Side-chain requirements for binding the exposed strands of an Akkermansia cytoskeletal protein

An exposed β-strand poses two chemical problems at once: its backbone needs hydrogen-bond partners in the proper register, while its side chains need a complementary surface. The site studied here, on a polymer-forming cytoskeletal protein from Akkermansia, presented two such segments, mixing aliphatic residues with glycines and polar groups.

Target sequence: MPVTAVSARCSHCSAYIKLDDITLHSRTHRTKVQTCGCVTVQANADLKGLHIECRDLILNGKASGDLLCSGICKIKADQHISGTLRARRLTVEKKTAVLVTGGVHVENAWIQGTLEGALTAEGTVTIHRHAKFLGDITARRLVIEEGGIHQGSLTRLS

Starting minibinder sequence: MSNIYRKRPTKKVKDKDGKEVKVPEVKNAETGKPYPVKIVSAKYDEDGNVIEFEALIPTGFIITFKYQ

The two are predicted to dock like this:
């Protein structure tokens, strides 16, 4: 297998960007994180004022700010995200409660817990069994599984 | 105005052509009262149990409800 490069020039900002996966800890002080890899926020972290640009984002702990993923975002802990959340595929796990105040922009979303905010999906939003979405949805399709709840407006993306 | 869609136990109803279909009643979660929808289509398993259906809500959006 080829050795993965640890840095490369970003075509968008002309700066070196790490290609490796990054783990953010409770002791992390930096607020700007850019990588073409996966960012994982540890369970005991509670980080604010972040600007993250990454491929994939795994939130085992709390992270707030602008969280911008080109790939997968998985939220596994309660969140109050004060900025914008962007991802291609968003998953909100069971028994988590997530509030996003700056807007959520995805291709597809799978809500297995509770999500509150303004959600725009270019594809399908799926509200799983007993899951809840509070707020406005603009989406191409909405699927609601048994016991799922949506409270708010629903607008079709044409 | 908030719209809440909840799934309840199924009942047999008839579609436009008089065919019996088994779909859940769609309810407003805030009031508990039936939410007016038009059943567009339904899919069934081998035993005749509904596994999903499409419901048209008053705003013109079609929502897919799945049992699995």
């Amino acid at each position: 297998m080829p050795v993965t490069a640890v840095s490369a020039r970003c075509s968008h900002c002309s700066a070196y960007i790490k290609l490796d996966d990054i783990t953010l800890h409770s002791r992390t002080h930096r607020t700007k994180v850019q990588t073409c890899g996966c960012v994982t926020v540890q369970a005991n972290a509670d980080l604010k004022g972040l600007h993250i640009e990454c491929r994939d984002l795994i939130l085992n702990g709390k992270a707030s700010g602008d969280l911008l993923c080109s790939g997968i975002c998985k939220i596994k802990a309660d969140q109050h995200i004060s900025g914008t959340l962007r991802a291609r595929r968003l998953t909100v796990e069971k028994k988590t409660a997530v509030l996003v105040t700056g807007g959520v922009h995805v291709e597809n979303a799978w809500i297995q817990g509770t999500l509150e905010g303004a959600l725009t999906a270019e594809g399908t939003v799926t509200i799983h069994r007993h899951a809840k979405f509070l707020g406005d949805i603009t989406a191409r399709r909405l699927v609601i599984e048994e016991g799922g709840i949506h409270q708010g407006s629903l607008t079709r993306l044409s | 105005m908030s719209n809440i869609y909840r799934k309840r136990p199924t009942k047999k109803v008839k579609d436009k052509d008089g065919k019996e279909v088994k779909v859940p009643e769609v309810k407003n979660a805030e009031t508990g009262k039936p939410y007016p929808v038009k059943i567009v289509s339904a899919k069934y398993d081998e035993d005749g149990n509904v596994i999903e259906f499409e419901a048209l809500i008053p705003t013109g959006f079609i929502i897919t409800f799945k049992y699995q």

All structures and outcomes were computed predictions, and none was measured in an assay. The binder had 68 residues, so every higher residue number below belongs to the target.

Initially, N3 and I4 in the binder's first strand paired with the backbone of target G152 and H150. In its sixth strand, T64 and K66 paired with target L142, I144 and E146, while F61, I63 and F65 supplied nonpolar contacts. Each mutant was compared with the parent sequence, meaning the best design up to that point, and only improvements were carried forward.

Carrying I4L and F65H, the binder was predicted to bind less well than the parent sequence. I4 had paired with target H150 and F65 had rested against I144, but the mutant could not be placed reliably. A polar imidazole may have been a poor cover for isoleucine, although losing a strand-favoring β-branched residue at position 4 could also have mattered.

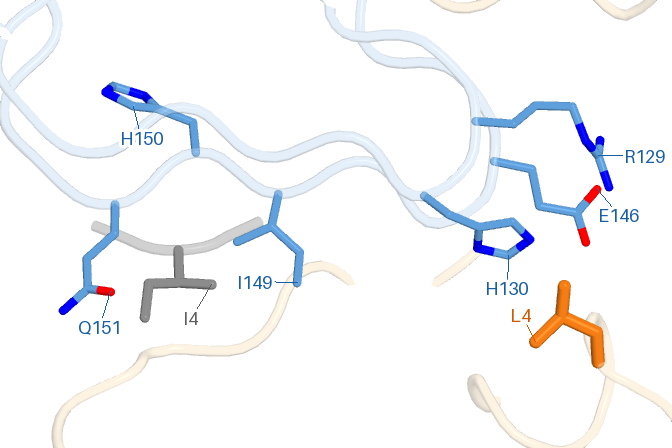
I4L is overlaid on the earlier pose near target I149, H150 and Q151, with the old side chain gray, the new one orange and target residues blue. Throughout, dashed lines are the polar contacts of just the one model drawn; the text follows the consensus of the predictions, so the two can differ.

F61K was predicted to reduce affinity for the target. The sixth-strand phenylalanine had contacted target R141, L142, L154, T155 and R156, and no dependable binding mode emerged with lysine. The mutation probably both uncovered the two leucines and brought a positive charge near two arginines.

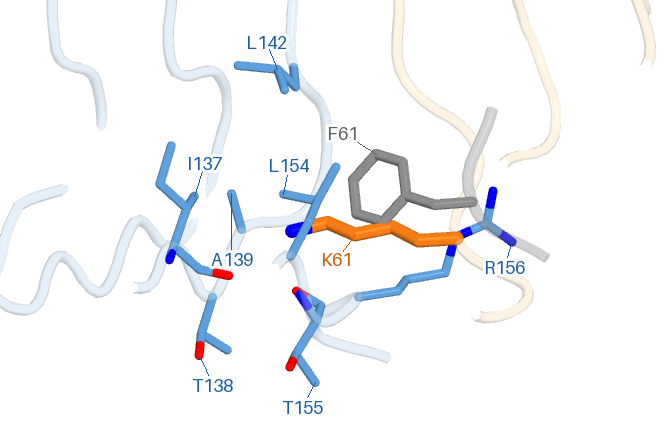
F61K is superimposed on the earlier pose beside target L142, L154, T155 and R156.

The E30N and F65Y mutant was modelled as an affinity-reducing change. Binder loop residue E30 had only grazed target Q151, whereas F65 had lain against I144. The added hydroxyl may have suited that nonpolar contact poorly, but the resulting complex was uncertain and the two effects were inseparable.

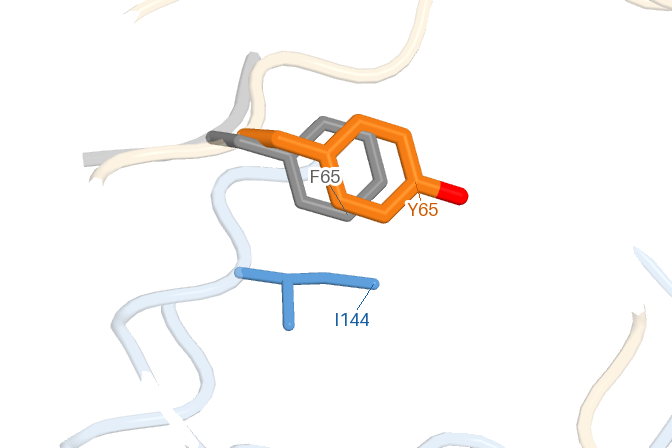
F65Y is shown with target I144.

With N3Y, predicted binding improved, and this mutant became the parent sequence. N3 had hydrogen-bonded to the backbone of target G152, whereas Y3 paired with H150. This suggested a shift in the first strand's register, perhaps helped by tyrosine's greater preference for strands; no contact of the ring itself explained the gain.

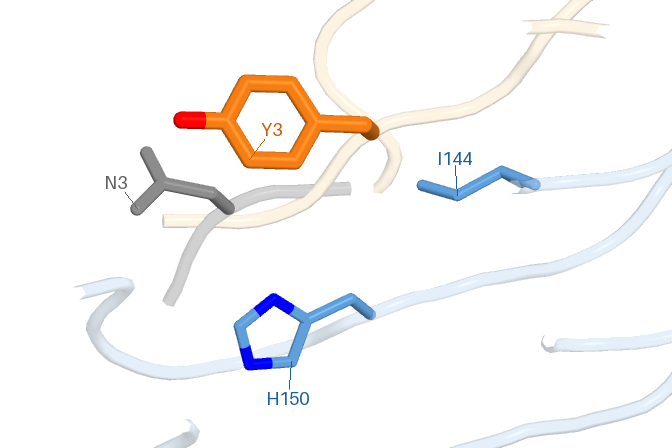
N3Y appears near target I144 and H150, with the old binder overlaid on the new pose.

A29K with F61Y was predicted to reduce affinity sharply. Binder loop residue A29 had made no persistent contact, while F61 had occupied the patch around target L142 and L154, and the mutant had no well-defined placement. As with lysine earlier, polarity at position 61 may have been unwelcome, although A29K could have contributed.

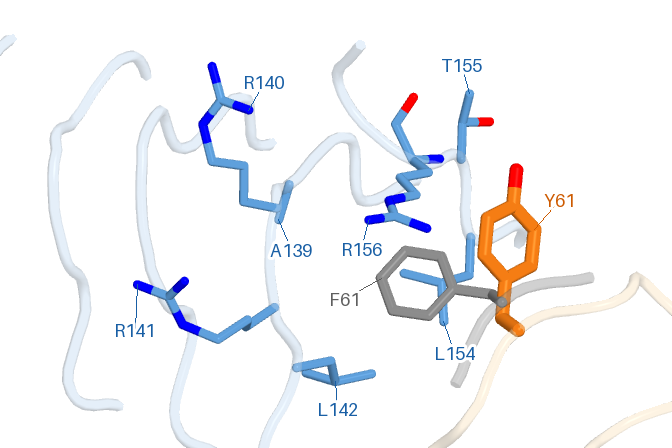
F61Y is laid onto the earlier pose among target R141, L142, L154 and R156.

A29L proved roughly affinity-neutral in the calculation and was not retained. The longer side chain reached from its loop to target I149, which alanine had not engaged, but binder K7 lost its contact with E146. The gain and loss may have offset each other.

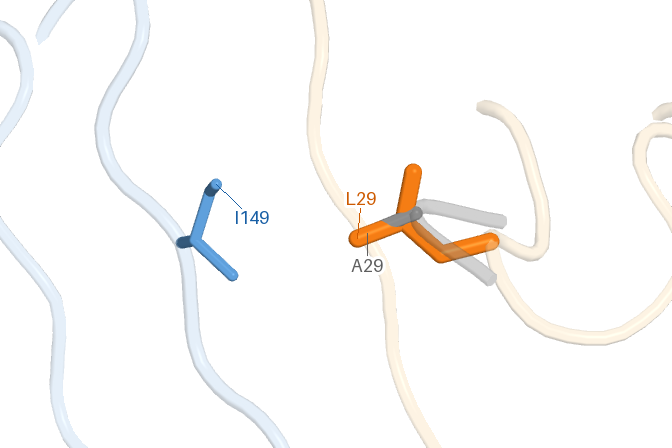
A29L is shown beside target I149.

Carrying S2N and K7N, the binder was greatly improved in predicted binding, and both mutations entered the parent sequence. In the N-terminal loop, S2 had touched target Q151 and bonded to the H150 backbone; N2 bonded to that of G152 instead. In the first strand, K7 had merely contacted E146. N7 lay against I144, E145 and E146, hydrogen-bonded to the backbone of the first two, and paired its own backbone with G147 and G148.

A short amide is well suited to satisfying exposed peptide groups, and it plausibly anchored a new register, in which binder Y3 paired with G152 and Y5 with H150. Y5 also gained packing against H150, and A29 against Q151. Neither mutation was tested alone, so the credit belonged to the pair.

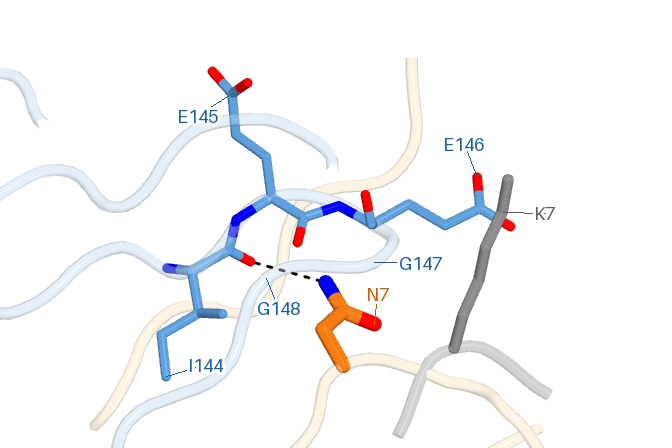
K7N is shown with target I144 through G148, the old binder superimposed on the new pose.

I4R with Y5H was expected to weaken binding severely. In the first strand, position 4 moved from target Q151 to I149, and H5 only brushed the target where Y5 had paired with H150 and covered L154. Binder A29 also lost Q151. The strand appeared to have slipped, possibly because it had lost hydrophobic bulk.

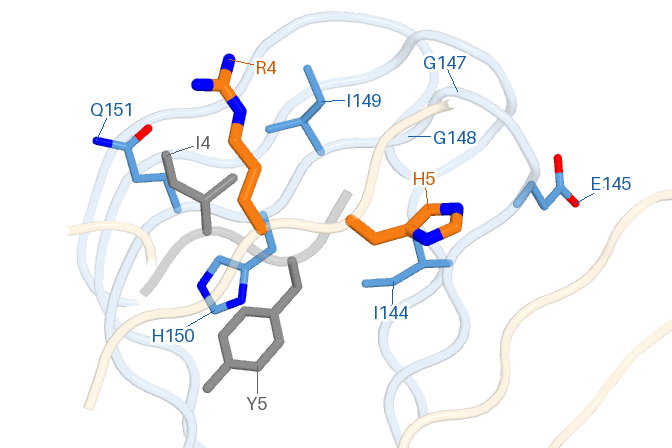
Y5H and I4R are drawn with target I144, I149, H150 and Q151.

The N7H and A29H mutant was a strongly affinity-reducing change in the model. H7 kept only a glancing contact with target G147 in place of asparagine's hydrogen-bond network, and loop residue 29 moved from Q151 to I149. Binder Y5 lost L154, and R6 lost I149. The bulkier ring probably could not reproduce the amide's geometry, though H29 may also have displaced R6.

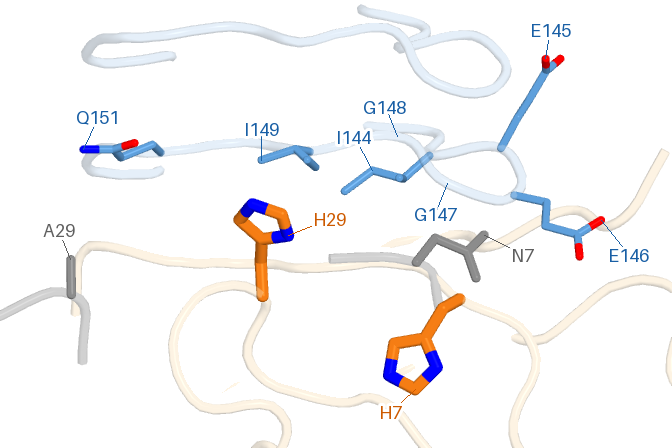
N7H and A29H appear alongside target I144 through I149 and Q151.

Bearing Y35Q, the binder was impaired in predicted binding. Neither residue at this loop position engaged the target consistently, so the contacts did not explain the result.

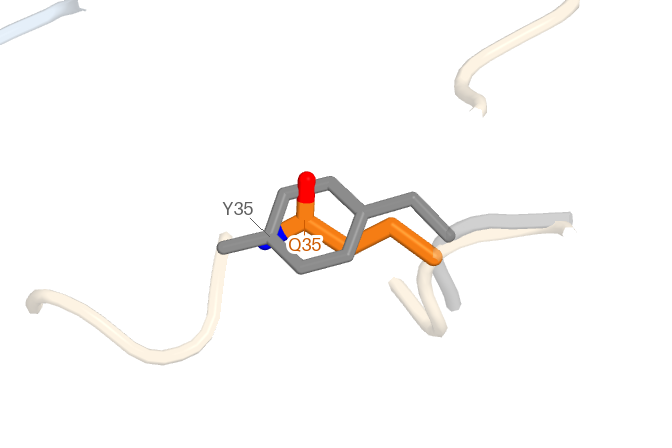
Y35Q is shown with no target residue near enough to be drawn.

Y5T was predicted to lower affinity greatly. Tyrosine had paired with target H150 and lain against H150 and L154, whereas threonine bonded to the backbone of G148. Binder M1, N2 and Y3 found new contacts at G152 or Q151, but Y3 lost its pairing with G152, I4 lost Q151 and R6 lost I149. Because threonine itself favors strands, this single mutation suggested that the large aromatic side chain had held the first strand in register.

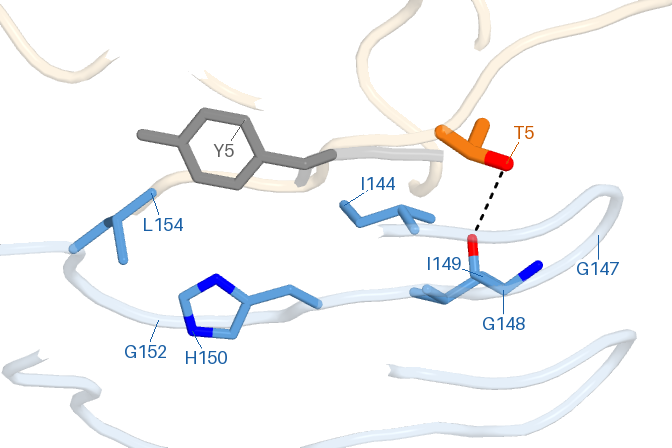
Y5T is shown with target G148, H150, G152 and L154.

F61L with F65Y was computed to be a strongly affinity-reducing change. The sixth-strand phenylalanines had covered the target's L142 and L154 patch and I144, respectively, and no reliable complex was obtained without them. Leucine is nonpolar, so ring size or shape may also have mattered at position 61, but F65Y had already appeared in a weaker mutant.

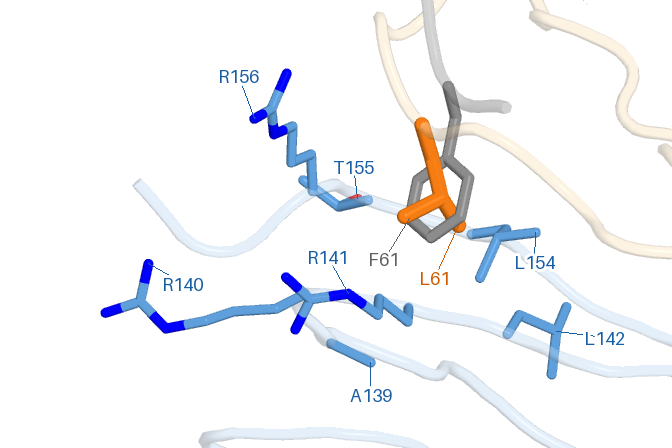
F61L is drawn among target R141, L142, L154 and R156.

With N49K and I63V, the binder improved in modelled binding and became the parent sequence. Loop position 49 had no lasting target contact before or after. In the sixth strand, V63 kept target L142 and I144 but gave up L154, while binder K66 lost E145. The smaller β-branched residue may have fitted more comfortably, although an effect of the added charge could not be excluded.

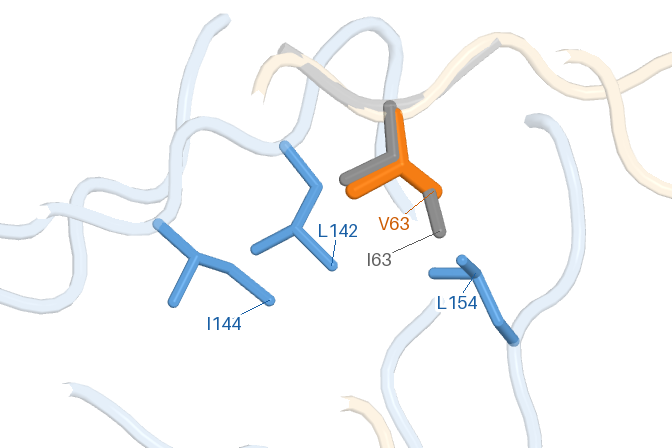
I63V is shown with target L142, I144 and L154.

K38E with K66R was predicted to reduce affinity substantially. Position 38, in the binder's fourth strand, made no stable contact in either form, and R66 retained lysine's contact with target V143 and pairing with I144 and E146. The losses lay elsewhere: N2 with G152, Y5 with L154 and A29 with Q151. The charge reversal may have acted indirectly, but the cause remained unresolved.

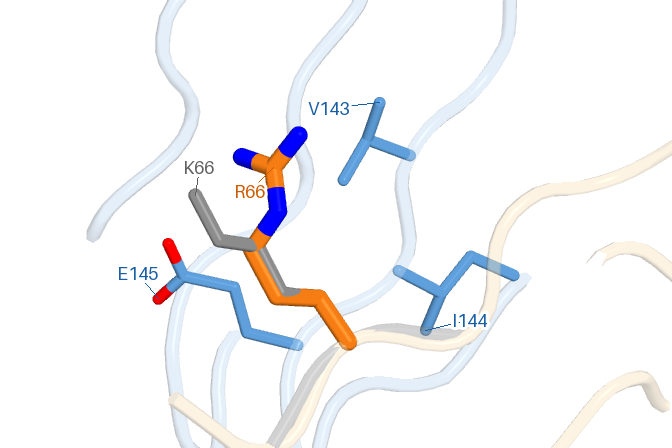
K66R appears beside target V143, I144 and E145.

The I4L and V63S mutant brought a large fall in computed affinity. I4 had contacted target Q151 and V63 had covered L142 and I144, whereas the mutant's position on the target was indeterminate. Serine probably covered those aliphatic residues poorly, and both mutations removed β-branching from interface strands.

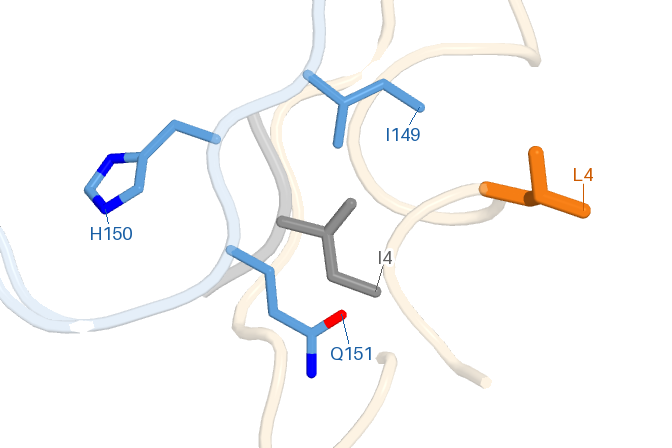
I4L is overlaid on the earlier pose beside target I149, H150 and Q151.

Carrying M1Q and K27R, the binder was severely impaired in predicted binding. Its first residue only skimmed target G152 and S153 in either form, and loop position 27 remained without a regular partner. Binder K66 regained E145, but these contacts offered no clear reason for so large a loss.

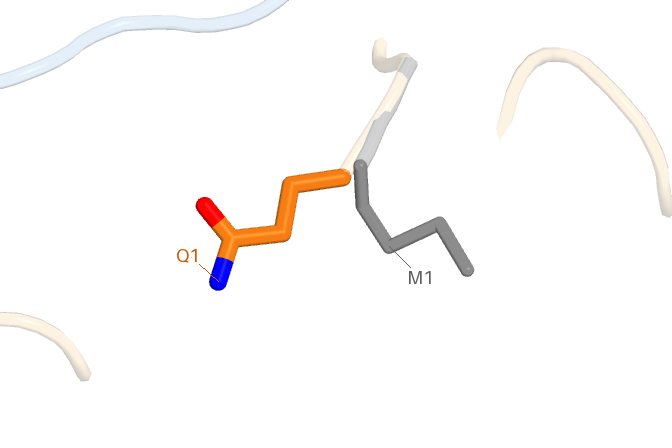
M1Q is shown without target residues, none being close enough to draw.

T10A with V63I was expected to reduce affinity. Position 10, in the binder's second strand, had no sustained contact either way. Restoring isoleucine recovered its contact with target L154, along with that of K66 with E145. This agreed with a preference for valine without isolating it, and showed that additional contacts need not improve a prediction.

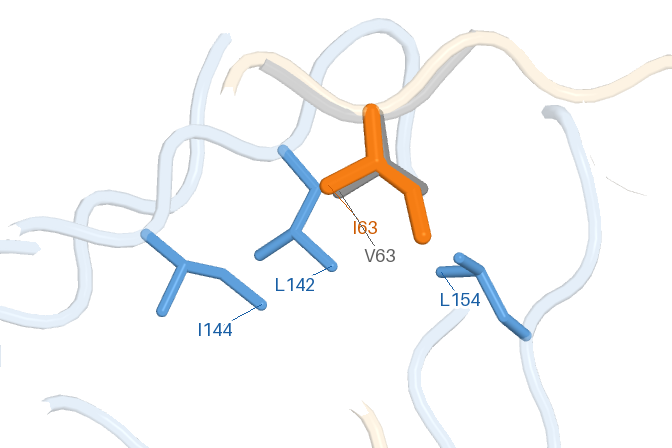
V63I is drawn with target L142, I144 and L154.

A55V with K66R was modelled as an affinity-reducing change. Neither residue at position 55, in the fifth strand, held a target contact, while R66 kept lysine's interactions and added target E145. Arginine beside glutamate might seem favorable, yet both mutants containing it fared worse. Each had a second mutation, and the contacts did not account for this loss.

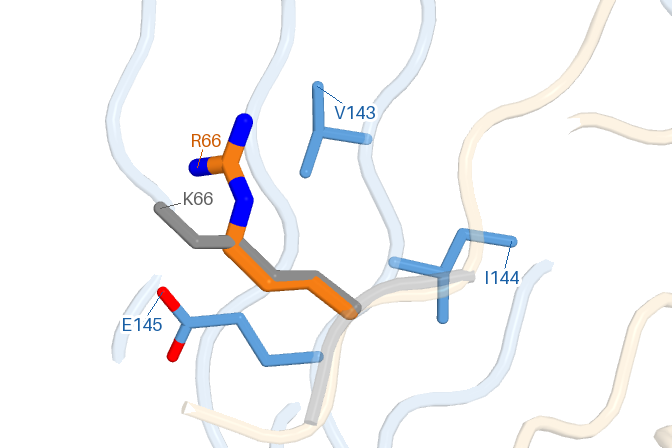
K66R is shown against target V143, I144 and E145.

The best design overall carried S2N, N3Y, K7N, N49K and I63V. It was predicted to bind far better than the starting design, with a confidently modelled interface.

Final sequence: MNYIYRNRPTKKVKDKDGKEVKVPEVKNAETGKPYPVKIVSAKYDEDGKVIEFEALIPTGFIVTFKYQ

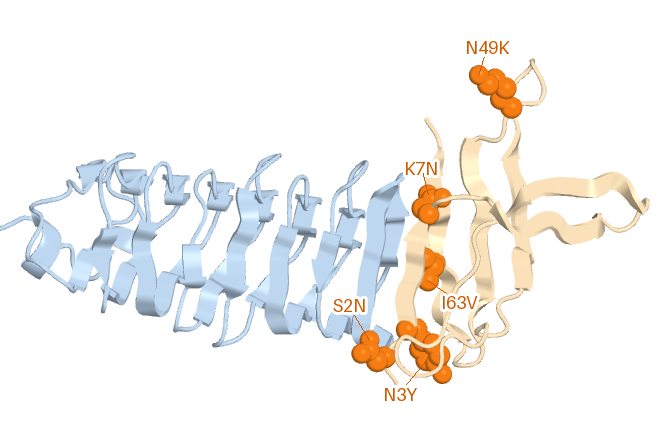
The whole final complex is shown with the target pale blue, the binder pale orange and side chains that differ from the start as orange spheres.

Taken together, the predictions favored a binder that paired a strand with each target segment. Along target G147 to G152, they favored tyrosine at binder position 3, a large aromatic residue at position 5 against H150 and L154, and short amides at positions 2 and 7 to meet exposed backbone at either end. Binder I4, R6 and A29 supported this arrangement by covering Q151 and I149.

Along target L142 to E146, the favored binder paired its backbone through T64 and K66 and presented a nonpolar face: phenylalanine at 61 over L142 and L154, a compact β-branched residue at 63, and phenylalanine at 65 against I144. Single mutations argued most directly against lysine at 61, threonine at 5 and, away from the interface, glutamine at 35. Paired mutations argued more tentatively against added polarity at 63 or 65, histidine at 7, arginine at 66 and replacement of I4.